# Shaping a minibinder against a TolC family protein

The binder covers a helical face of its target, a TolC family protein. Glycine, alanine and serine leave much of this surface low and open, with a few larger hydrophobic side chains among them and charged residues around the edges.

Target sequence: MSGEARQEGGAVPSPLPALSADALRAASAEVIRATAELERSARVLAEVRFELDTQEAERIAAGIEGKNESERKANLRLQLSEKYAELSGAEIGAAGARADLDIAKVRLDCLRFQLRLLEVQAGGRA

Starting minibinder, 63 residues: MSKEEFKKALEKLKSKHPEISESELDRILAQVDKGASLEENLLAIRFYFKQHNGLDLDEDDFR

Predicted complex (target, then binder):
């Protein structure tokens, strides 16, 4: 990391040369990648939920021990604890993929706004 | 679940798998079910990394 006064600062304000076709291409590619990952993560989550729902139905049909409904629900949860852990992991994955996509969209939008600003500064019209 | 014990487990995981990014661990910490037991949350993390990174973790990765 440079310690010089000019490390990342520019002199006087001017149209932003940091905006580039490569930066736009990279930001667009990240939106595409993040969209695909969210779709994959959502599919994993849906599969885990379906498997858990199926196993719950099977355990309920076979009978669950317990004095009352609250105790029976707790026993069901314990019997399926590994599946509930898998659901939690899938939910973490989907939530992270959503956040990544949201961030990627904001970053792309920021570059698009910079382009519009440069067009205005150069006398163009967006 | 103790947040400090969970953080220690994640630190051990990171030390053994330095390819795991700090930002990924921070998001996991923020999103984990704090009402669940430590053991349950560690199983959730093992499933997460298996599904998303193809990384097979076991209990020793958290110790």
């Amino acid at each position: 990391m440079s310690g010089e006064a000019r490390q990342e600062g520019g002199a006087v304000p001017s149209p932003l040369p940091a905006l580039s076709a490569d930066a736009l291409r990279a930001a667009s590619a990240e939106v595409i990648r993040a969209t695909a990952e969210l779709e994959r993560s959502a599919r994993v989550l849906a599969e885990v939920r379906f498997e858990l729902d199926t196993q719950e139905a099977e355990r309920i049909a076979a009978g669950i021990e317990g004095k009352n409904e609250s105790e029976r629900k707790a026993n069901l949860r314990l019997q399926l604890s590994e599946k509930y852990a898998e659901l939690s992991g899938a939910e973490i994955g989907a939530a992270g993929a959503r956040a990544d996509l949201d961030i990627a969209k904001v970053r792309l939008d920021c570059l698009r706004f910079q382009l519009r600003l440069l067009e205005v500064q150069a006398g163009g019209r967006a | 679940m103790s947040k400090e014990e969970f953080k220690k487990a994640l630190e051990k995981l990171k030390s053994k798998h330095p390819e795991i990014s700090e930002s990924e661990l921070d998001r996991i910490l923020a999103q984990v079910d704090k009402g669940a037991s430590l053991e349950e949350n560690l199983l959730a993390i093992r499933f997460y990394f298996k599904q998303h990174n193809g990384l097979d973790l076991d209990e020793d990765d958290f110790r």

The binder meets this face with its second and third helices. Each round makes substitutions in the running best, initially the starting design, and compares the variant with it. All structures and effects on binding described here are computed, not measured.

## Round 1: L43E/F47H/Y48V

In the binder's third helix, Leu43 rests on the target's Ala85, Phe47 on its Glu86, and Tyr48 on its Gly89, Ile92 and Gly93. The substitutions are predicted to destabilize the complex severely, and no reliable binding arrangement emerges. Shrinking both aromatic side chains may leave the low surface poorly covered.

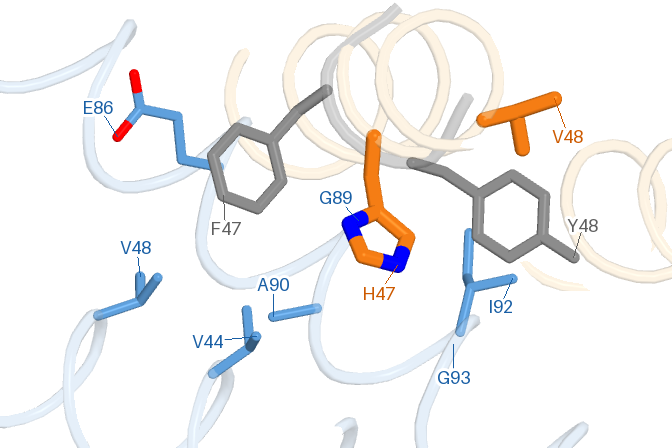
F47H/Y48V overlaid on the earlier pose near target Glu86, Gly89 and Ile92, with old side chains gray, new ones orange and target residues blue. Each close-up shows one of several predicted models, with close polar atoms joined by dashes; the text goes by what most predictions agree on, which may be fewer bonds.

## Round 2: F47M/Q51W

Binder Phe47, beside the target's Glu86, becomes methionine. Tryptophan replaces Gln51, which contacts the target's Val44 and makes a backbone hydrogen bond to its Arg40. This variant comes out far behind in the prediction, with its placement uncertain. A flexible chain may substitute poorly for the ring, or the bulky indole may not fit.

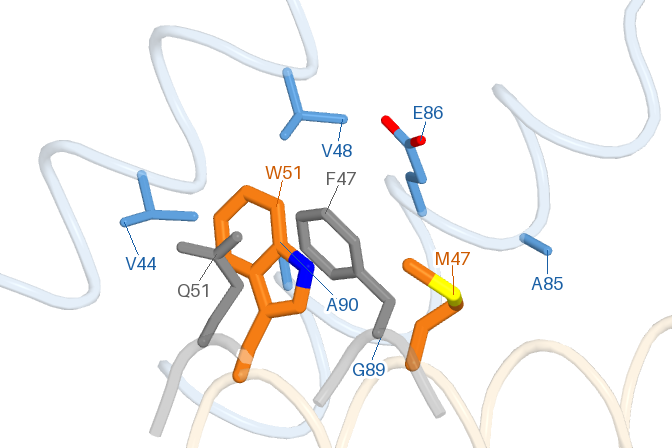
Q51W/F47M near target Val44, Val48 and Glu86.

## Round 3: F47I/Y48V

The binder's aromatic pair, lying over the target from Glu86 to Gly93, gives way to branched aliphatic residues. Much weaker binding is predicted, without a dependable pose. Both replacements are hydrophobic, but they have less reach and are less comfortable in a helix.

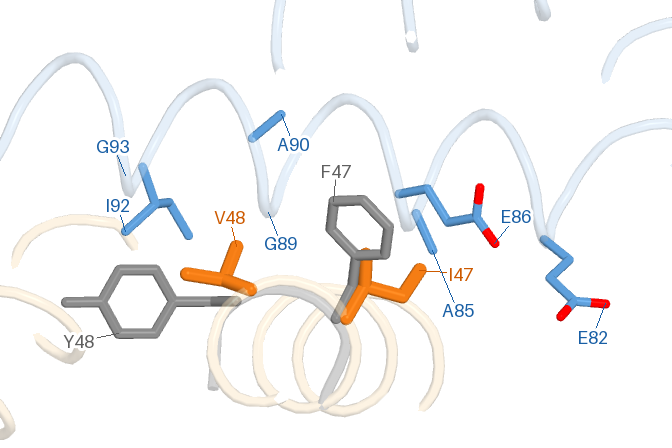
F47I/Y48V overlaid on the earlier pose near target Glu86, Gly89 and Ile92.

## Round 4: N41S/F47H/H52I

Binder Asn41 has no persistent target contact, Phe47 touches the target's Glu86, and His52 hydrogen-bonds to the target's Arg40 while resting on its Ser41 and Gly93. The variant scores far below the running best and cannot be placed reliably. Isoleucine's side chain cannot hydrogen-bond, which may compound the loss of the phenyl ring.

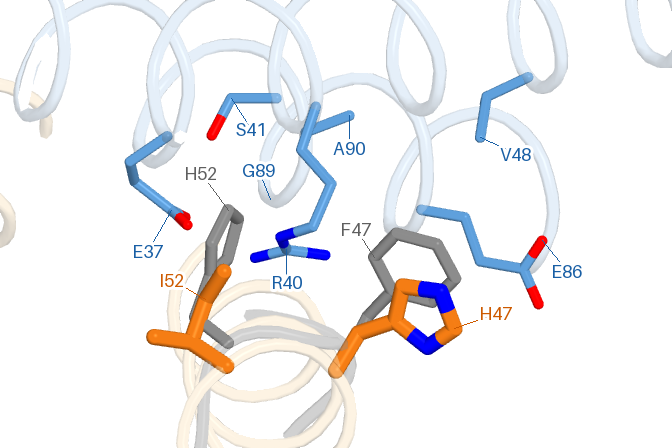
F47H/H52I overlaid on the earlier pose near target Arg40, Ser41 and Glu86.

## Round 5: Q31F/F47M/H52N

Gln31, in the binder's second helix, lies against the target's Ile92 and Ala95. It changes along with Phe47 and His52, the partners of target Glu86 and Arg40. The combination is expected to reduce affinity sharply. With no trustworthy pose, the individual effects cannot be separated.

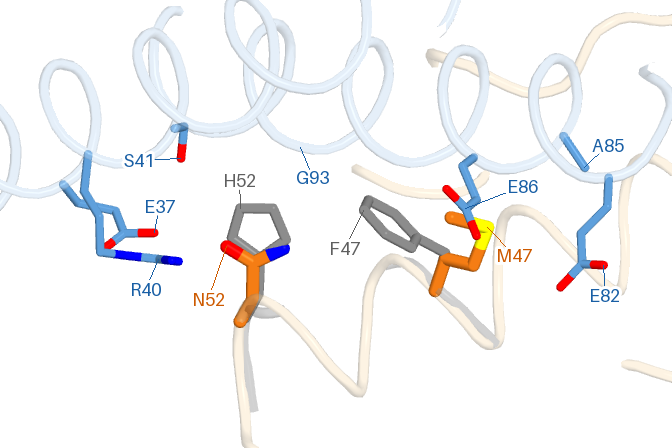
F47M/H52N overlaid on the earlier pose near target Arg40, Ser41 and Glu86.

## Round 6: R27W/E40D/F47Y

Binder Arg27 and Glu40 form salt bridges with the target's Asp100 and Arg77, respectively, while Phe47 meets its Glu86. The variant is predicted to bind far more weakly.

The binder shifts. Trp27 covers the target's Ala95, Gly96 and Ala99 and hydrogen-bonds to its Ile92 backbone. Asp40 only grazes target Ala85, and Tyr47 lies on Ala85 and Glu86. The added packing apparently cannot make up for the lost salt bridges and altered fit.

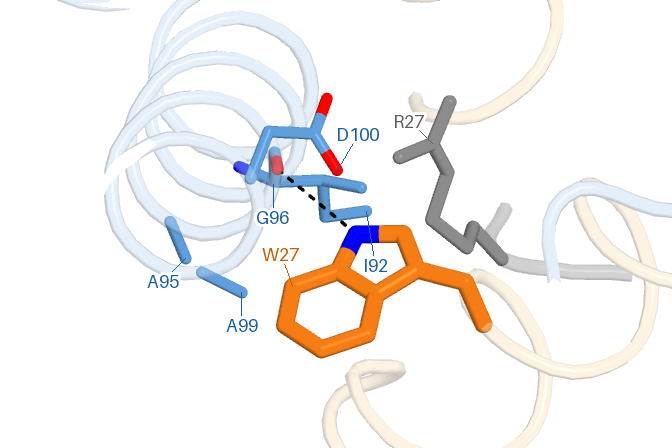
R27W beside target Ile92, Ala95, Gly96, Ala99 and Asp100.

## Round 7: R27E/E40W/F47E

The same binder positions, facing target Asp100, Arg77 and Glu86, now receive glutamate, tryptophan and glutamate. This is predicted to destabilize the complex greatly, leaving no credible pose. Each new glutamate would face an acidic target residue, so repulsion is a plausible contributor.

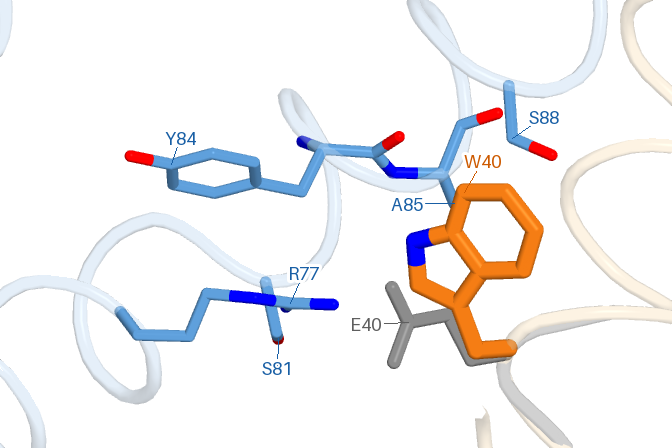
E40W overlaid on the earlier pose near target Arg77, Tyr84 and Ala85.

## Round 8: I28K/F47H/Q51W

Binder Ile28, in the second helix, just brushes the target's Ile92. Phe47 adjoins target Glu86, and Gln51 meets target Arg40 and Val44. The prediction puts the variant far behind and leaves its position unresolved. Besides altering the third helix's contacts, it introduces a charge that might disturb the binder's own packing.

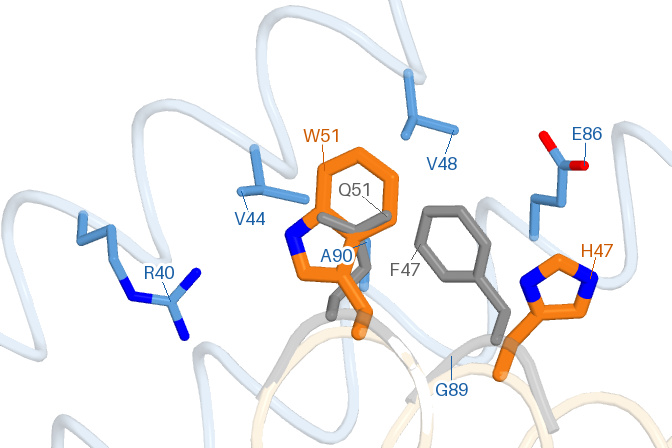
Q51W/F47H overlaid on the earlier pose near target Arg40, Val44 and Glu86.

## Round 9: R27L/F47L

Leucine replaces both binder Arg27, paired with target Asp100, and Phe47, next to target Glu86. A large reduction in affinity is expected, and no convincing pose is found. Leucine suits a helix but supplies neither a charge nor a flat ring.

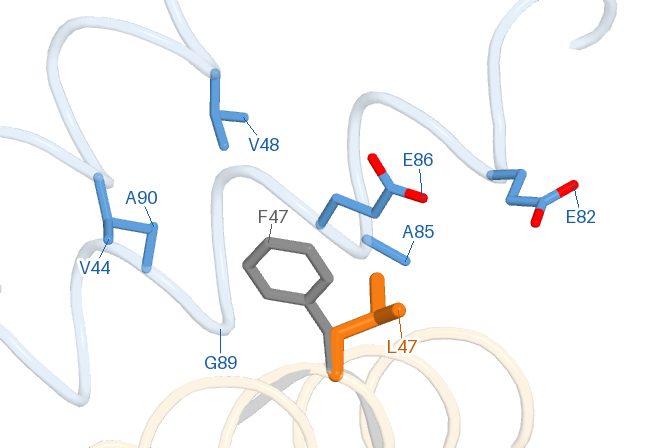
F47L overlaid on the earlier pose near target Val44, Val48 and Glu86.

## Round 10: F47R/Y48F

Binder Phe47 becomes arginine beside the target's Glu86, and Tyr48 loses its hydroxyl over the target's Gly89, Ile92 and Gly93. The pair scores far below the running best, with no settled placement. An opposite charge nearby does not guarantee a salt bridge, and arginine may be costly to bury here.

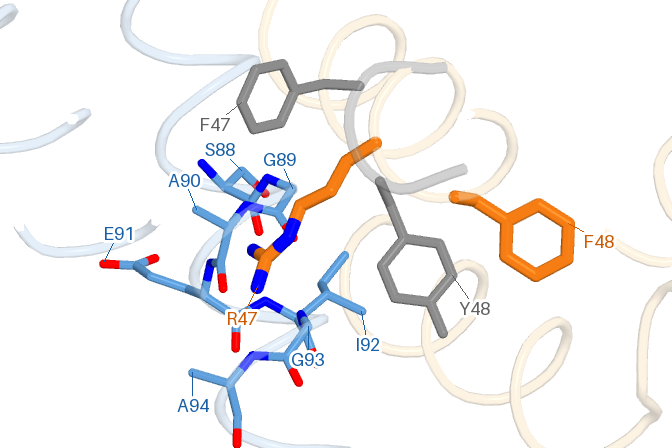
F47R/Y48F overlaid on the earlier pose near target Gly89, Ile92 and Gly93.

## Round 11: E40L/F47M

Binder Glu40 pairs with the target's Arg77, and Phe47 leans on its Glu86. With both replaced, the design is predicted to bind much more weakly. The binder moves, and Leu40 finds no lasting partner, although Met47 contacts target Ala85 and Glu86. Losing the salt bridge, the ring or both probably loosens the fit.

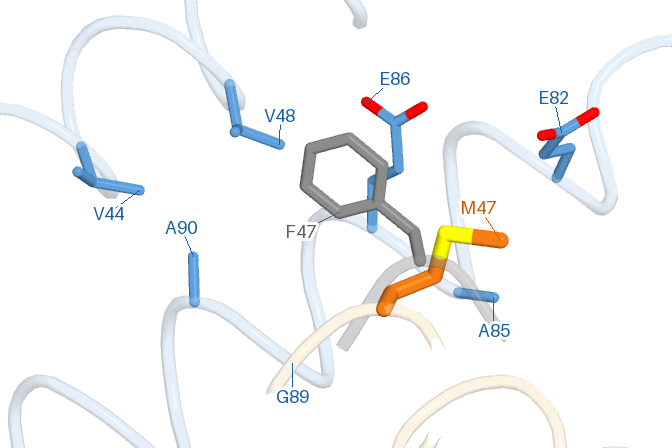
F47M near target Ala85, Glu86 and Gly89.

## Round 12: Q31L/V32I/N53S

Binder Gln31 contacts the target's Ile92 and Ala95, and Val32, in the following loop, grazes that Ile92. Asn53, in the third helix, has no steady partner. These substitutions are predicted to stabilize the complex, and the variant becomes the running best.

Leu31 keeps the same neighbors, Ile32 still makes only slight contact, and Ser53 stays clear of the target. Binder Arg27 gains a hydrogen bond to the target's Gly96 backbone. Leucine plausibly matches this nonpolar patch better than glutamine, though its contribution is not isolated.

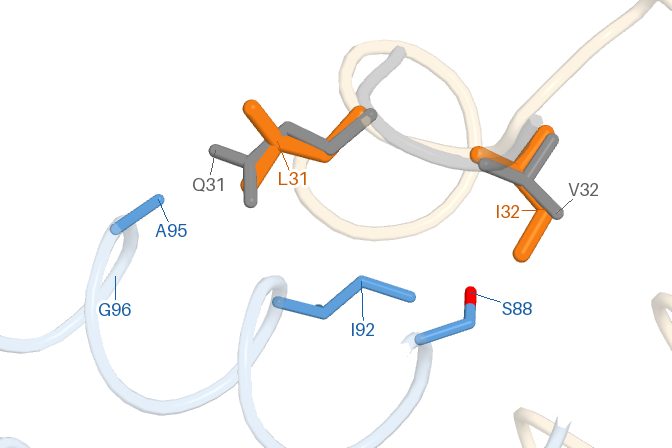
Q31L/V32I beside target Ser88, Ile92, Ala95 and Gly96.

## Round 13: K7I/L31A/L43F

Lys7, in the binder's first helix, makes no consistent target contact. Leu31 covers target Ile92 and Ala95, while Leu43 now rests on target Glu82 and Ala85. The variant comes out far behind in the prediction.

Ile7 remains off the interface, Ala31 reaches only Ile92, and Phe43 keeps leucine's partners. As the binder shifts, Phe47 leaves target Ala85 and gains target Val44, Val48 and Gly89. Binder Arg27 and Gln51 lose hydrogen bonds to the target backbone at Gly96 and Glu86, respectively. Shortening residue 31 may weaken the second helix's support.

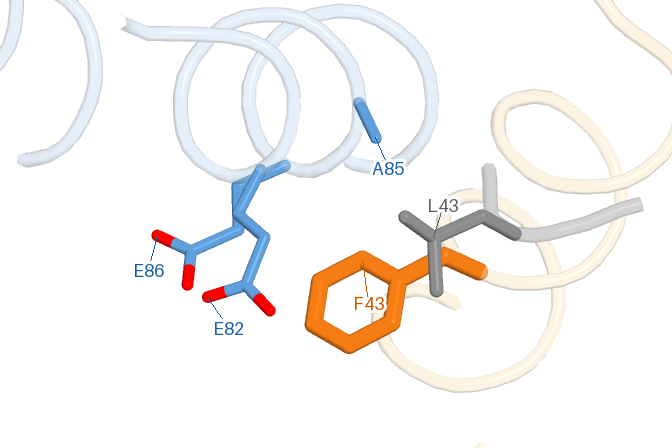
L43F beside target Glu82, Ala85 and Glu86.

## Round 14: E22Q/S23D/H52N

In the binder's second helix, Glu22 skims the target's Met1 and Ser23 has no regular partner. His52 only lightly touches target Glu37 and Arg40 in the running best. The substitutions are expected to enhance affinity, and all are carried forward.

Asn52 hydrogen-bonds to target Arg40, Gln22 has no steady contact, and Asp23 brushes target Ala11. The restored hydrogen bond is a likely contributor, since asparagine's amide oxygen can accept one from arginine. H52N also appeared in round 5, where the accompanying substitutions may have masked any benefit.

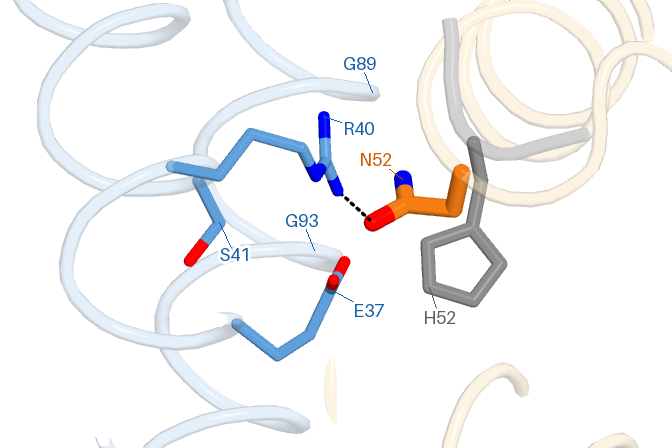
H52N near target Glu37, Arg40 and Ser41.

## Round 15: L31K/E40D/A44S

Binder Leu31 sits on target Ile92 and Ala95, Glu40 currently just grazes target Ala85, and Ala44 nestles against target Ala85 and Ser88. Against the running best, the variant scores far lower.

Ser44 hydrogen-bonds to target Ser88, but Asp40 has no persistent contact. Lys31 leaves Ile92 to lie on target Ala95 and Gly96, and binder Arg27 loses its packing and hydrogen bond at Gly96. Lysine may be intruding on the arginine's place while uncovering the hydrophobic patch.

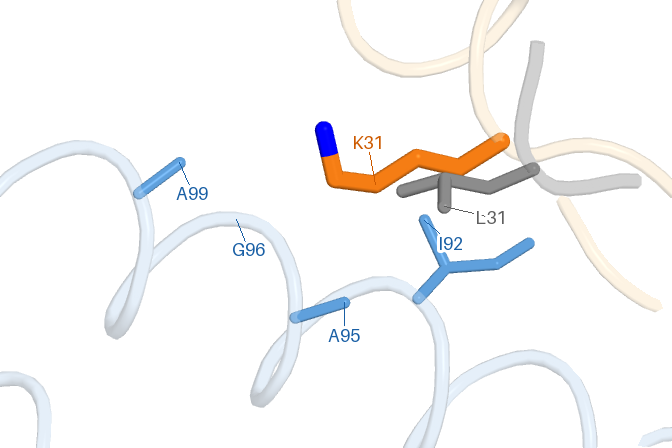
L31K near target Ile92, Ala95, Gly96 and Ala99.

## Round 16: E40L/L43M/N52L

Binder Glu40 brushes target Ala85, Leu43 contacts target Glu82 and Ala85, and Asn52 hydrogen-bonds to target Arg40. Binding is predicted to be far weaker, and the variant has no well-defined pose. Leucines at 40 and 52 remove polar groups able to engage the target's arginines, which may explain the decline.

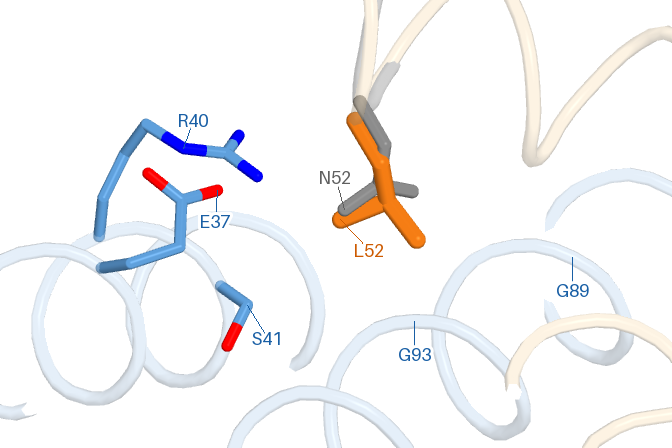
N52L overlaid on the earlier pose near target Glu37, Arg40 and Ser41.

## Round 17: A36M/L43K

Ala36, in the loop before the binder's third helix, makes no lasting target contact, while Leu43 lies on target Glu82 and Ala85. The pair comes out ahead in the prediction and is kept as the running best.

Met36 reaches target Ala85 and Ser88, whereas Lys43 barely meets Ala85. Binder Phe47 trades target Glu82 and Ala85 for Val44, Val48 and Gly89, and Gln51 loses its hydrogen bond to the target's Glu86 backbone. Methionine's added coverage may help. So may the ring's more hydrophobic surroundings, although a similar move in round 13 was not enough.

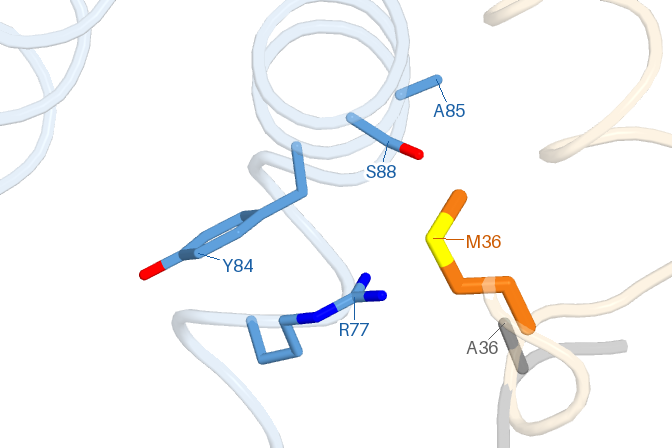
A36M near target Tyr84, Ala85 and Ser88.

## Round 18: M36Y/E40S/F47R

Binder Met36 covers target Ala85 and Ser88, and Glu40 again forms a salt bridge with target Arg77. Phe47 sits among the target's Val44, Val48, Glu86, Gly89 and Ala90. The substitutions are predicted to destabilize the complex heavily, and no reliable pose remains. Serine cannot keep the salt bridge, and arginine probably suits the largely nonpolar site poorly.

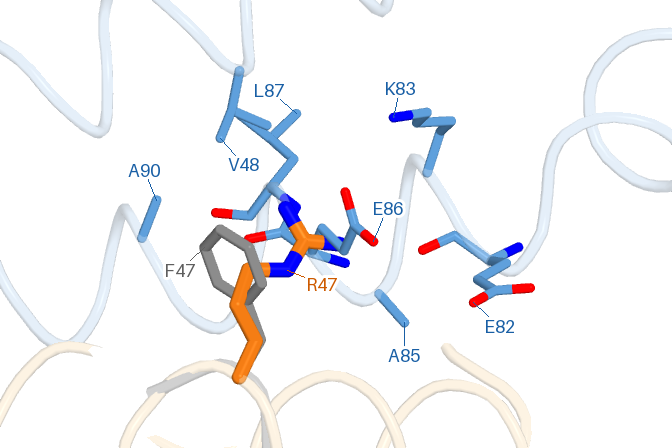
F47R overlaid on the earlier pose near target Val48, Glu86 and Ala90.

## The resulting design

The best design overall comes from round 17 and carries E22Q/S23D/Q31L/V32I/A36M/L43K/H52N/N53S. It scores far above the starting design, and its interface is predicted with confidence.

Final sequence: MSKEEFKKALEKLKSKHPEISQDELDRILALIDKGMSLEENLKAIRFYFKQNSGLDLDEDDFR

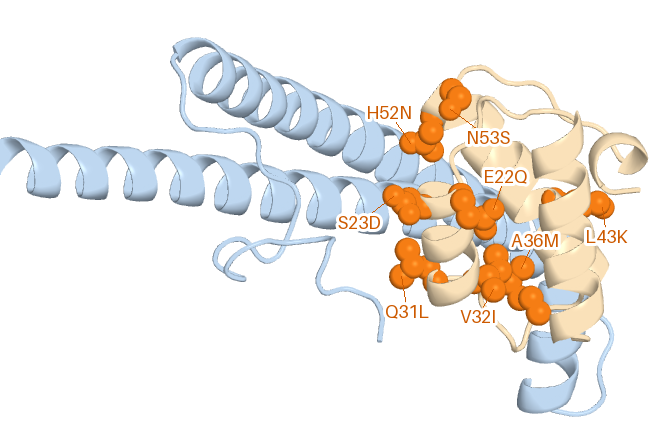
The final complex, with the target pale blue, the binder pale orange and side chains that differ from the start as orange spheres.

## What this target wants from a binder

The predictions favor a nonpolar center built on the binder's aromatic pair. Phe47 occupies the site between the target's Val44, Val48, Glu86, Gly89 and Ala90, while Tyr48 covers its Ile92 and Gly93. Around them, the favored binder residues are a medium-sized aliphatic Leu31 against target Ile92, and a flexible Met36 and small Ala44 over target Ala85 and Ser88.

At the edges, the predictions favor complementary polar groups. Binder Arg27 pairs with target Asp100 and hydrogen-bonds to the Gly96 backbone, and binder Glu40 reaches target Arg77. Binder Asn52 and Gln51 engage target Arg40, with Gln51 also resting on Val44. Binder position 43 contributes little direct contact and tolerates lysine.

The predictions argue against replacing either aromatic residue, removing the salt-bridging charges, putting alanine or lysine at 31, placing tryptophan at 51, or making 52 aliphatic. Every variant lacking Phe47 falls far behind in the prediction, but each carries other substitutions too. Because no substitution was tested alone, these preferences are inferences from combinations.